The site addressed here, on the CUB domain of the zinc metalloproteinase dpy-31 from Haemonchus contortus, poses a mixed chemical problem. It is built largely of loops, in which aromatic and aliphatic side chains lie among basic and acidic ones, so a binder has to cover nonpolar surface while accommodating the charges beside it.

Target sequence: CGGRIQVNSGWTRFSSPGYPREFKEGQECSWLLVAPPGQVVEMQFIGEFEMYCKVRHSLCMDYVEVRNSTDFANTGMRYCCYGTPSTSIRSATTDLVVLFRSFYRGGRGFEARARAL

Starting minibinder, 79 residues: SRYEDFWDPVFKELDRIYDENPGDYRRIYRRVLRLKEEVKEIARRLSDRERRFRRFIREDVEPQLDQVLEEIEEEIRNN

In silico complex, binder last:
């Protein structure tokens, strides 16, 4: 799962393995979304979104992490819990990195779409 | 699973720390920091054959404990 996705002006979809069926525990997926030179990536979550979290302590056990740049020294934004995030995410460069980690319980997962702007 | 078996005691200890110290954010901070150090030591002592589990601790567990510590620091700073 994962891989390099070159995006253009149209929407390209990607998802957790088996979506909308439950993903399996212990998966690690990485997507590199690449826009043409001079453009950036826009990403949105679509459909149903379900990843286990502990609400009391705001802990993401299963999550999608989006990194706005290639600087891997810092943690990106992690999305988890229940309910599709409504925000549009834009990369700072031509690249957007998306990580999916399912180290806890499983769930429906996520579906997303991305395009170049 | 092994990942769940690791997380569950961490959650239980976090709950205990907060329940035992209501409103005492400086004490909560110190105890969560101690928990983070214990988690770091477990990762350090894993064998070379357990690189994936060590990575799970370092990349998934430790950063989320860091986030908890930052939230506690903000509570202390704002009071």
């Amino acid at each position: 799962c994962g891989g390099r996705i070159q995006v253009n002006s149209g929407w390209t979809r990607f998802s957790s393995p088996g979506y909308p069926r439950e993903f399996k525990e212990g998966q690690e997926c990485s997507w590199l979304l690449v826009a043409p030179p001079g453009q950036v990536v826009e990403m949105q979550f679509i459909g149903e979104f379900e990843m286990y979290c502990k609400v009391r302590h705001s802990l993401c056990m299963d999550y999608v992490e989006v990194r706005n740049s290639t600087d891997f020294a810092n943690t990106g934004m992690r999305y988890c819990c229940y309910g599709t995030p409504s925000t549009s995410i834009r990369s700072a460069t031509t690249d957007l990195v998306v990580l999916f980690r399912s180290f806890y319980r499983g769930g429906r997962g996520f579906e997303a779409r991305a395009r170049a702007l | 699973s092994r990942y769940e078996d690791f997380w569950d005691p961490v959650f239980k200890e976090l709950d205990r720390i907060y329940d035992e110290n209501p409103g005492d954010y400086r004490r909560i901070y110190r105890r969560v920091l101690r928990l983070k150090e214990e988690v770091k030591e477990i990762a350090r002592r894993l064998s070379d054959r357990e690189r994936r589990f060590r990575r799970f601790i370092r990349e998934d567990v430790e950063p989320q404990l860091d986030q908890v510590l930052e939230e506690i620091e903000e509570e202390i700073r704002n009071n």

Every structure and effect described is computed from a model of the interface, not measured.

The binder meets the target with helices 1 and 3. Helix 1 runs past target Tyr104 and the loop from Lys54 to Met61, while helix 3 faces target Glu28, Cys60, Tyr63, Arg78 and Phe103. Each candidate carries one or more swaps in the parent, meaning the best binder design so far.

## Candidate 1: Glu4→Arg

With Glu4→Arg, the design ends up binding better in the prediction. Near the start of helix 1, Glu4 rests against target Tyr104 and pairs with target Arg105. Arginine stays against Tyr104, adds a hydrogen bond to its backbone and forms a salt bridge with target Glu25 instead. Tying two target loops together plausibly accounts for the gain, and Arg4 is carried forward.

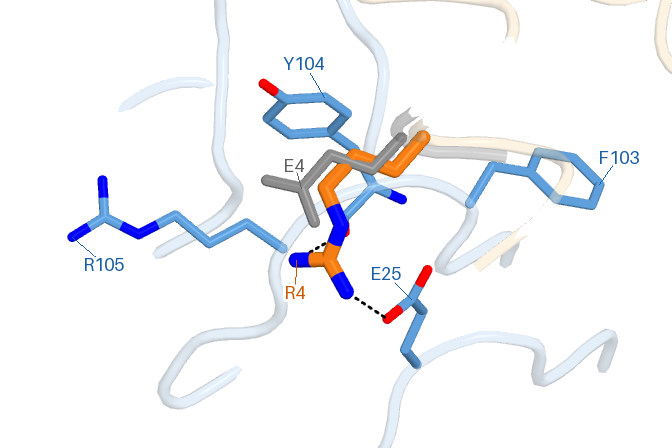
Glu4→Arg, with the old side chain in gray, the new one in orange, and target Glu25, Phe103, Tyr104 and Arg105 in blue. Each close-up shows one of several predicted models, with close polar atoms joined by dashes; the text follows the consensus of the predictions, so the two can differ.

## Candidate 2: Phe11→Asp

The swap modeled here is Phe11→Asp, and it appears to enhance binding. In the middle of helix 1, Phe11 lies against target Lys54, Leu59, Met61 and Tyr104. Aspartate reaches only Lys54 and Met61, but forms a salt bridge with the lysine, and binder Leu14 picks up the contact with target Leu59. A smaller side chain may simply fit better beside Lys54. Asp11 enters the parent.

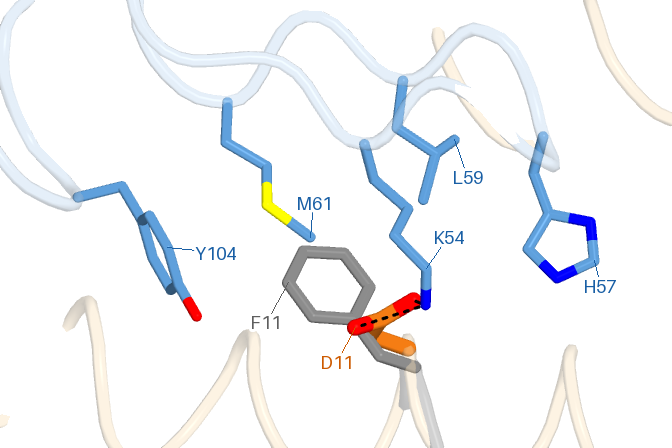
Phe11→Asp with target Lys54, His57, Leu59, Met61 and Tyr104.

## Candidate 3: Pro9→Ala, Asp60→Thr, Gln67→Glu

The variant with Pro9→Ala, Asp60→Thr and Gln67→Glu has higher predicted affinity than the parent. On helix 3, Thr60 preserves the aspartate's hydrogen bonds to target Tyr63 and Arg78 (the latter through backbone) and its packing against target Tyr63 and Phe103, but gives up a salt bridge to target Arg101. Glu67 loses a marginal contact with target Ser58. Position 9 has no lasting contact either way, although alanine generally suits a helix better than proline. The contacts offer no clear explanation, and all three swaps are kept without individual credit.

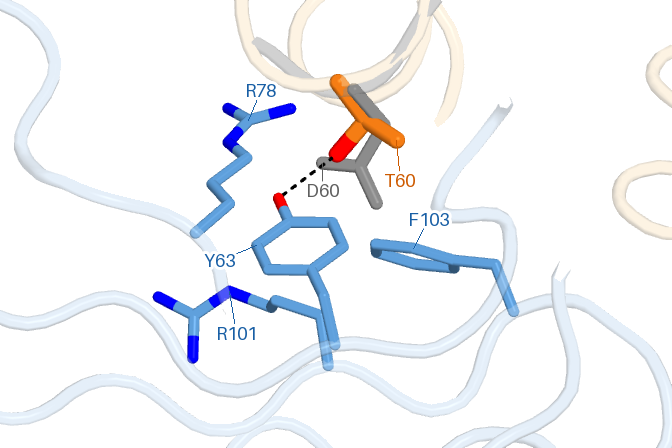
Asp60→Thr with target Tyr63, Arg78, Arg101 and Phe103.

## Candidate 4: Asp11→Lys, Val68→Ile

For Asp11→Lys with Val68→Ile, the computed change in binding is a decrease. Lys11 gains a hydrogen bond to target Tyr104, but replaces the salt bridge to target Lys54 with a pairing of like charges. On helix 3, Ile68 sits against target Leu59, which valine only grazes. A long cationic side chain beside Lys54 is a plausible cause, though the swaps are not separated. The parent stands.

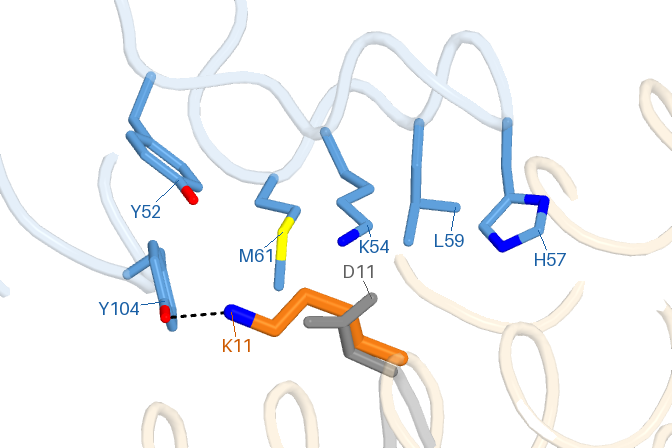
Asp11→Lys with target Tyr52, Lys54, His57, Leu59, Met61 and Tyr104.

## Candidate 5: Asp19→Glu

Asp19→Glu makes predicted binding weaker. Late in helix 1, Asp19 forms a salt bridge with target Arg56, whereas glutamate makes only glancing contact. The charge is unchanged, so the extra methylene probably carries the carboxylate out of position. Asp19 stays.

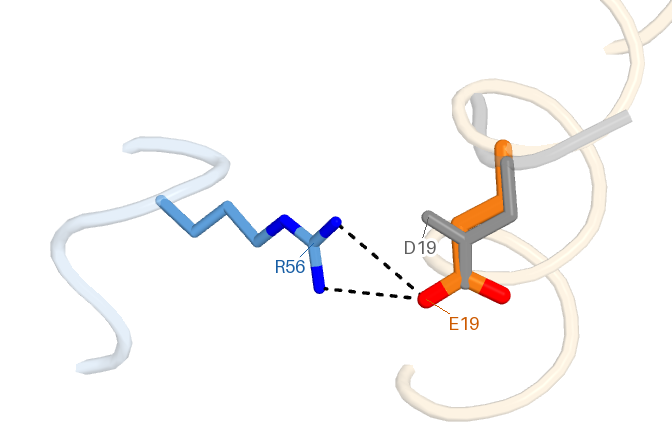
Asp19→Glu with target Arg56.

## Candidate 6: Ser1→Thr, Trp7→Met, Leu14→Tyr

Ser1→Thr, Trp7→Met and Leu14→Tyr are evaluated together, and the prediction is strongly unfavorable. In the parent, Ser1 hydrogen-bonds to target Glu25, Trp7 covers target Leu59, Met61 and Tyr104, and Leu14 meets target His57 and Leu59. The altered binder cannot be placed reliably on the target, so its contacts are unknown. Losing the broad indole or crowding position 14 could each unseat helix 1. None of the swaps is kept.

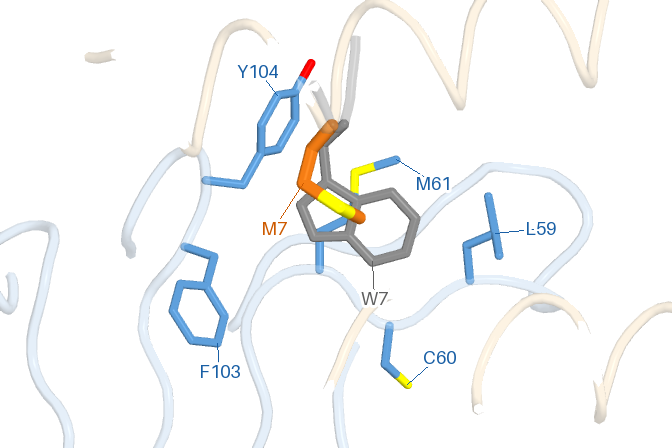
Trp7→Met with target Leu59, Cys60, Met61, Phe103 and Tyr104.

## Candidate 7: Glu71→Arg

As for Glu71→Arg, the design is expected to bind about as well as before. On helix 3, Glu71 only brushes target His57 and Ser58. Arginine hydrogen-bonds to the backbone of both and leans on Ser58. Such bonds at the rim may do little more than replace bonds to water. The parent is unchanged.

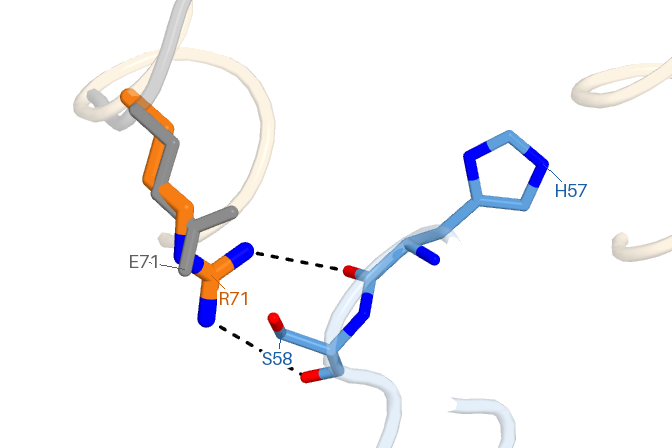
Glu71→Arg with target His57 and Ser58.

## Candidate 8: Ser47→Pro

Modeled in this case is Ser47→Pro, which appears to leave binding unaffected. The position lies in a binder loop, and neither residue makes a persistent contact with the target. Any stiffening by proline seems not to matter at the interface, and Ser47 remains.

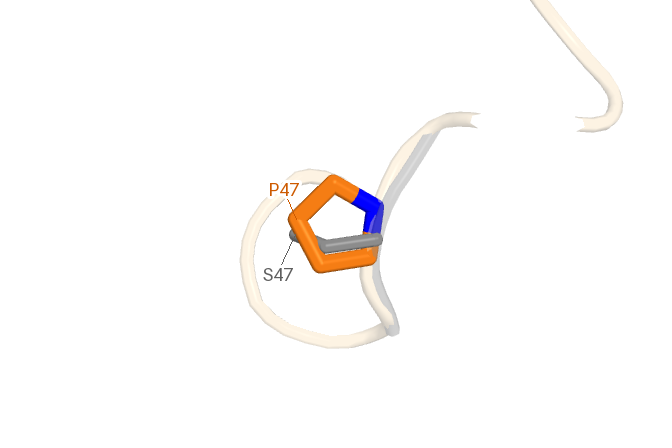
Ser47→Pro, with no target residue near enough to be drawn.

## Candidate 9: Tyr3→Trp, Gln64→His

Against the parent, the variant with Tyr3→Trp and Gln64→His has far lower predicted affinity. Tyr3 rests on target Phe103, and tryptophan extends that contact to target Glu25 and Gly26. His64 keeps the glutamine's packing against target Leu59 and Cys60 and its hydrogen bond to the Cys60 backbone, while also touching target Tyr63 and bonding to target Arg78. These added contacts do not explain the loss, though the bulkier rings may disturb how the helices seat. Both swaps are dropped.

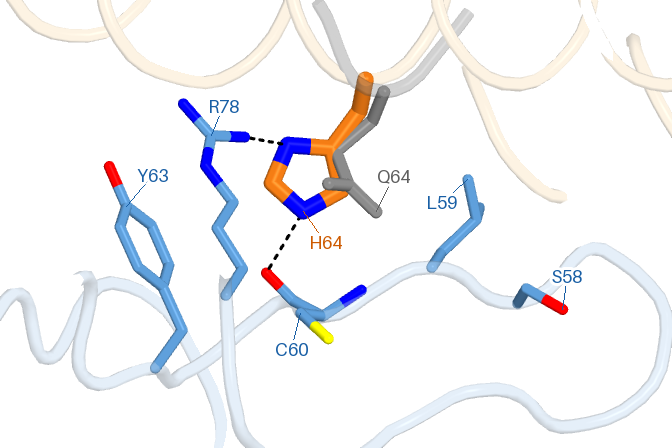
Gln64→His with target Ser58, Leu59, Cys60, Tyr63 and Arg78.

## Candidate 10: Asp11→Val, Glu71→Arg

The computed change in binding for Asp11→Val with Glu71→Arg is a large increase. Val11 still lies against target Lys54, but without the salt bridge or the contact with target Met61. Arg71 hydrogen-bonds to the backbone of target His57. Elsewhere, target Arg78 trades a hydrogen bond with binder Glu59 for packing with binder Gln64 and a salt bridge with binder Glu67.

Glu71→Arg alone is neutral in the same parent, which points to valine, either by itself or in concert with the arginine. A compact nonpolar side chain may suit the aliphatic stem of Lys54 better than a charged group or a large ring does. Both swaps are carried forward.

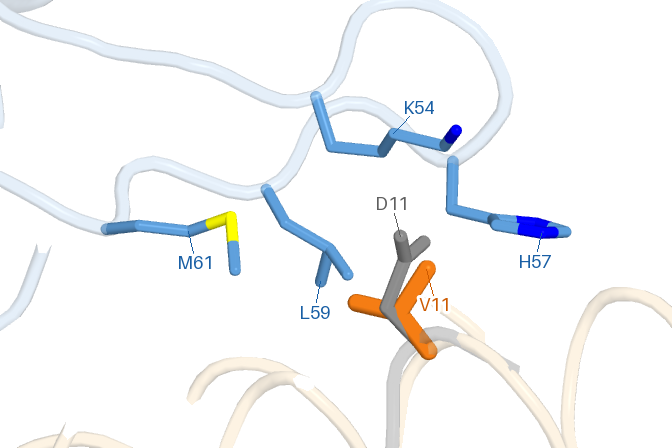
Asp11→Val with target Lys54, His57, Leu59 and Met61.

## Candidate 11: Arg4→Tyr, Arg52→Lys, Arg71→Glu

Together, Arg4→Tyr, Arg52→Lys and Arg71→Glu make modeled binding weaker. Tyr4 remains against target Tyr104, but lacks the bonds to its backbone and to target Glu25. On helix 3, Arg52 pairs with target Glu28 and hydrogen-bonds to the backbone of target Gly26, and lysine does neither. Glu71 loses the bond to target His57. Each swap removes polar contacts, so the cost cannot be assigned to one. The parent keeps its arginines.

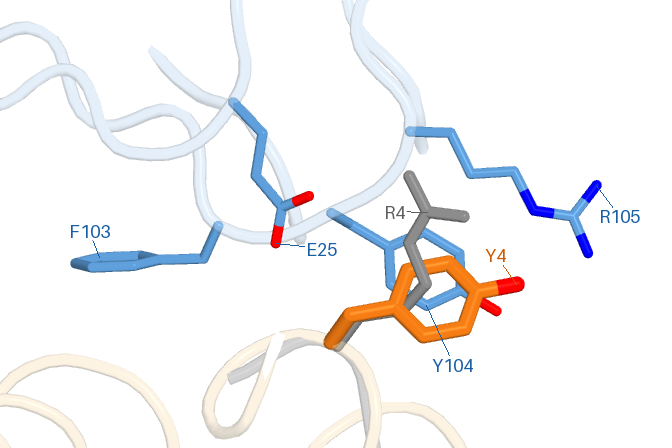
Arg4→Tyr with target Glu25, Phe103, Tyr104 and Arg105.

## Candidate 12: Arg4→Leu, Trp7→Phe

When Arg4→Leu and Trp7→Phe are assessed for their effect on binding, the computed verdict is very unfavorable. Leu4 retains only the packing against target Tyr104. Phe7 keeps target Leu59 and Met61, but leaves Tyr104 for target Lys54 and Cys60. Binder Asp8 also loses Tyr104, and binder Ser1 loses target Glu25, suggesting that the pair loosens the start of helix 1. Neither swap is adopted.

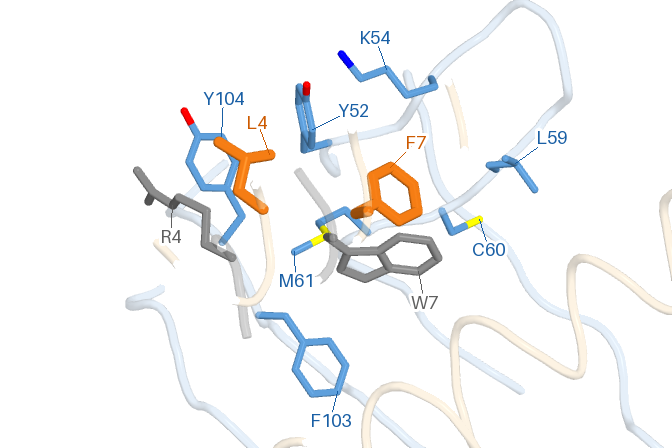
Trp7→Phe and Arg4→Leu with target residues including Lys54, Leu59, Cys60, Met61 and Tyr104.

## Candidate 13: Pro63→Asn

With Pro63→Asn, predicted binding ends up about where it was. In helix 3, Pro63 skims target Thr75 and Arg78, and asparagine skims only Arg78. Neither seems to contribute much to the interface, and Pro63 stays.

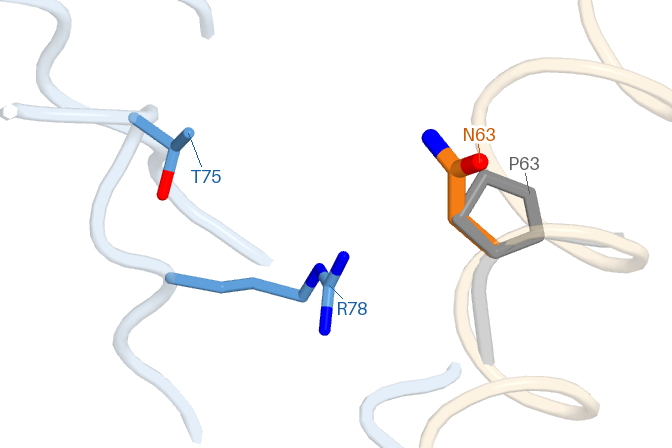
Pro63→Asn with target Thr75 and Arg78.

## Candidate 14: Asp15→Glu, Asp19→Gln

The pair modeled here, Asp15→Glu and Asp19→Gln, appears to impair binding severely. One helical turn apart, both aspartates form salt bridges with target Arg56, and Asp15 also hydrogen-bonds to target His57. Glu15 turns to target Lys54 instead, and Gln19 finds no stable partner. The release of Arg56 is the likely cause, consistent with candidate 5. Both aspartates are retained.

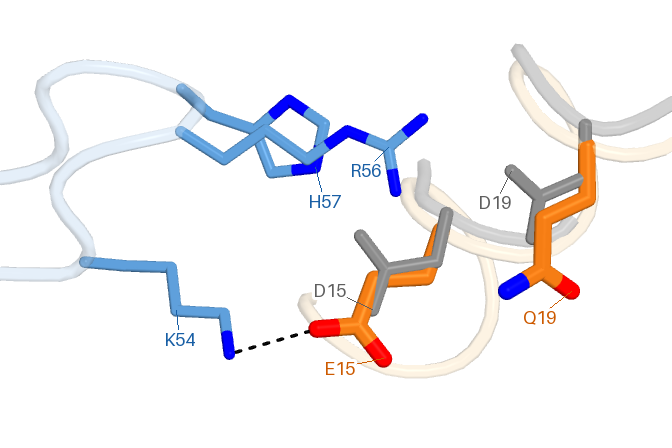
Asp15→Glu and Asp19→Gln with target Lys54, Arg56 and His57.

## Candidate 15: Asp8→Glu

The Asp8→Glu variant has a predicted affinity similar to the parent's. On helix 1, either acid lies against target Tyr104 and hydrogen-bonds to it. Nearby contacts shift: binder Trp7 leaves Tyr104, binder Arg4 exchanges its bonds to target Glu25 and Tyr104 for a backbone bond with target Phe103, and binder Asp15 gains a salt bridge to target Lys54. These changes may offset one another. The parent keeps Asp8.

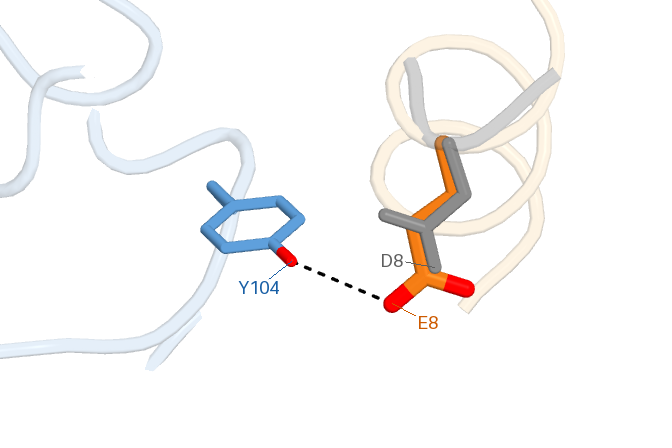
Asp8→Glu with target Tyr104.

## Candidate 16: Arg52→Lys, Arg71→Thr

For Arg52→Lys with Arg71→Thr, the expected change in binding is a large decrease. Neither new residue holds a contact, so the links to target Gly26, Glu28 and His57 disappear. Binder Gln64 and Glu67 also let go of target Arg78. As in candidate 11, lysine fails to reproduce the contacts of Arg52, perhaps because it lacks the reach and multiple donors of arginine, although that swap is never tested alone. Both swaps are discarded.

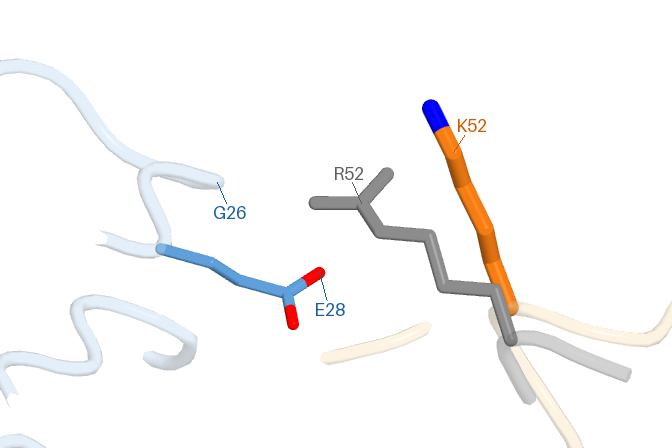
Arg52→Lys with target Gly26 and Glu28.

## The final design and what the predictions favor

The best design overall is candidate 10, which differs from the start by Glu4→Arg, Pro9→Ala, Phe11→Val, Asp60→Thr, Gln67→Glu and Glu71→Arg. It is predicted to bind far better than the starting design, and its interface is modeled with confidence.

Final sequence: SRYRDFWDAVVKELDRIYDENPGDYRRIYRRVLRLKEEVKEIARRLSDRERRFRRFIRETVEPQLDEVLERIEEEIRNN

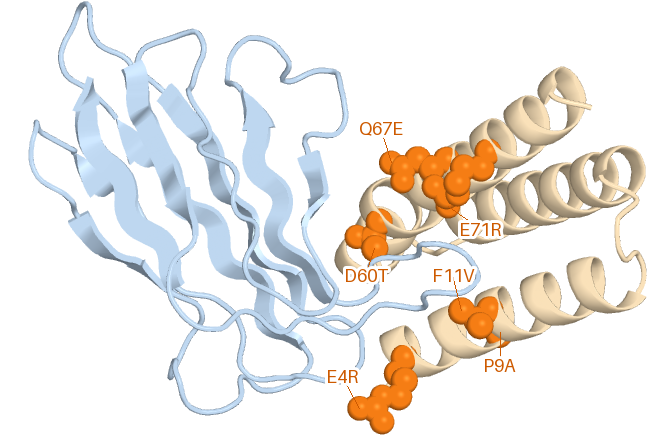
The whole final complex, with the target in pale blue, the binder in pale orange and the side chains that differ from the start as orange spheres.

On helix 1, the predictions favor tryptophan at position 7 over target Leu59, Met61 and Tyr104, arginine at 4 between target Glu25 and Tyr104, and either acid at 8. Position 11 does best with compact, nonpolar valine against target Lys54. Aspartates at 15 and 19 hold target Arg56, while binder Leu14 and Tyr18 cover target His57.

On helix 3, they favor arginines at 52 and 71, reaching target Glu28 and the target His57 backbone respectively. Between these, binder Thr60 bonds to target Tyr63 and joins binder Tyr3 and Phe56 around target Phe103, Gln64 bonds to the backbone of target Cys60, and Glu67 pairs with target Arg78. Binder positions 47 and 63 tolerate the swaps tried.

The predictions argue against lengthening Asp19. On the evidence of combined swaps only, they also disfavor lysine at 11 or 52, glutamate at 15, smaller replacements for Trp7, uncharged residues at 4, and bulkier rings at 3 and 64. At this site, preserving a charge or adding contacts is an unreliable guide to predicted binding, and the length and shape of each side chain appear to matter as much.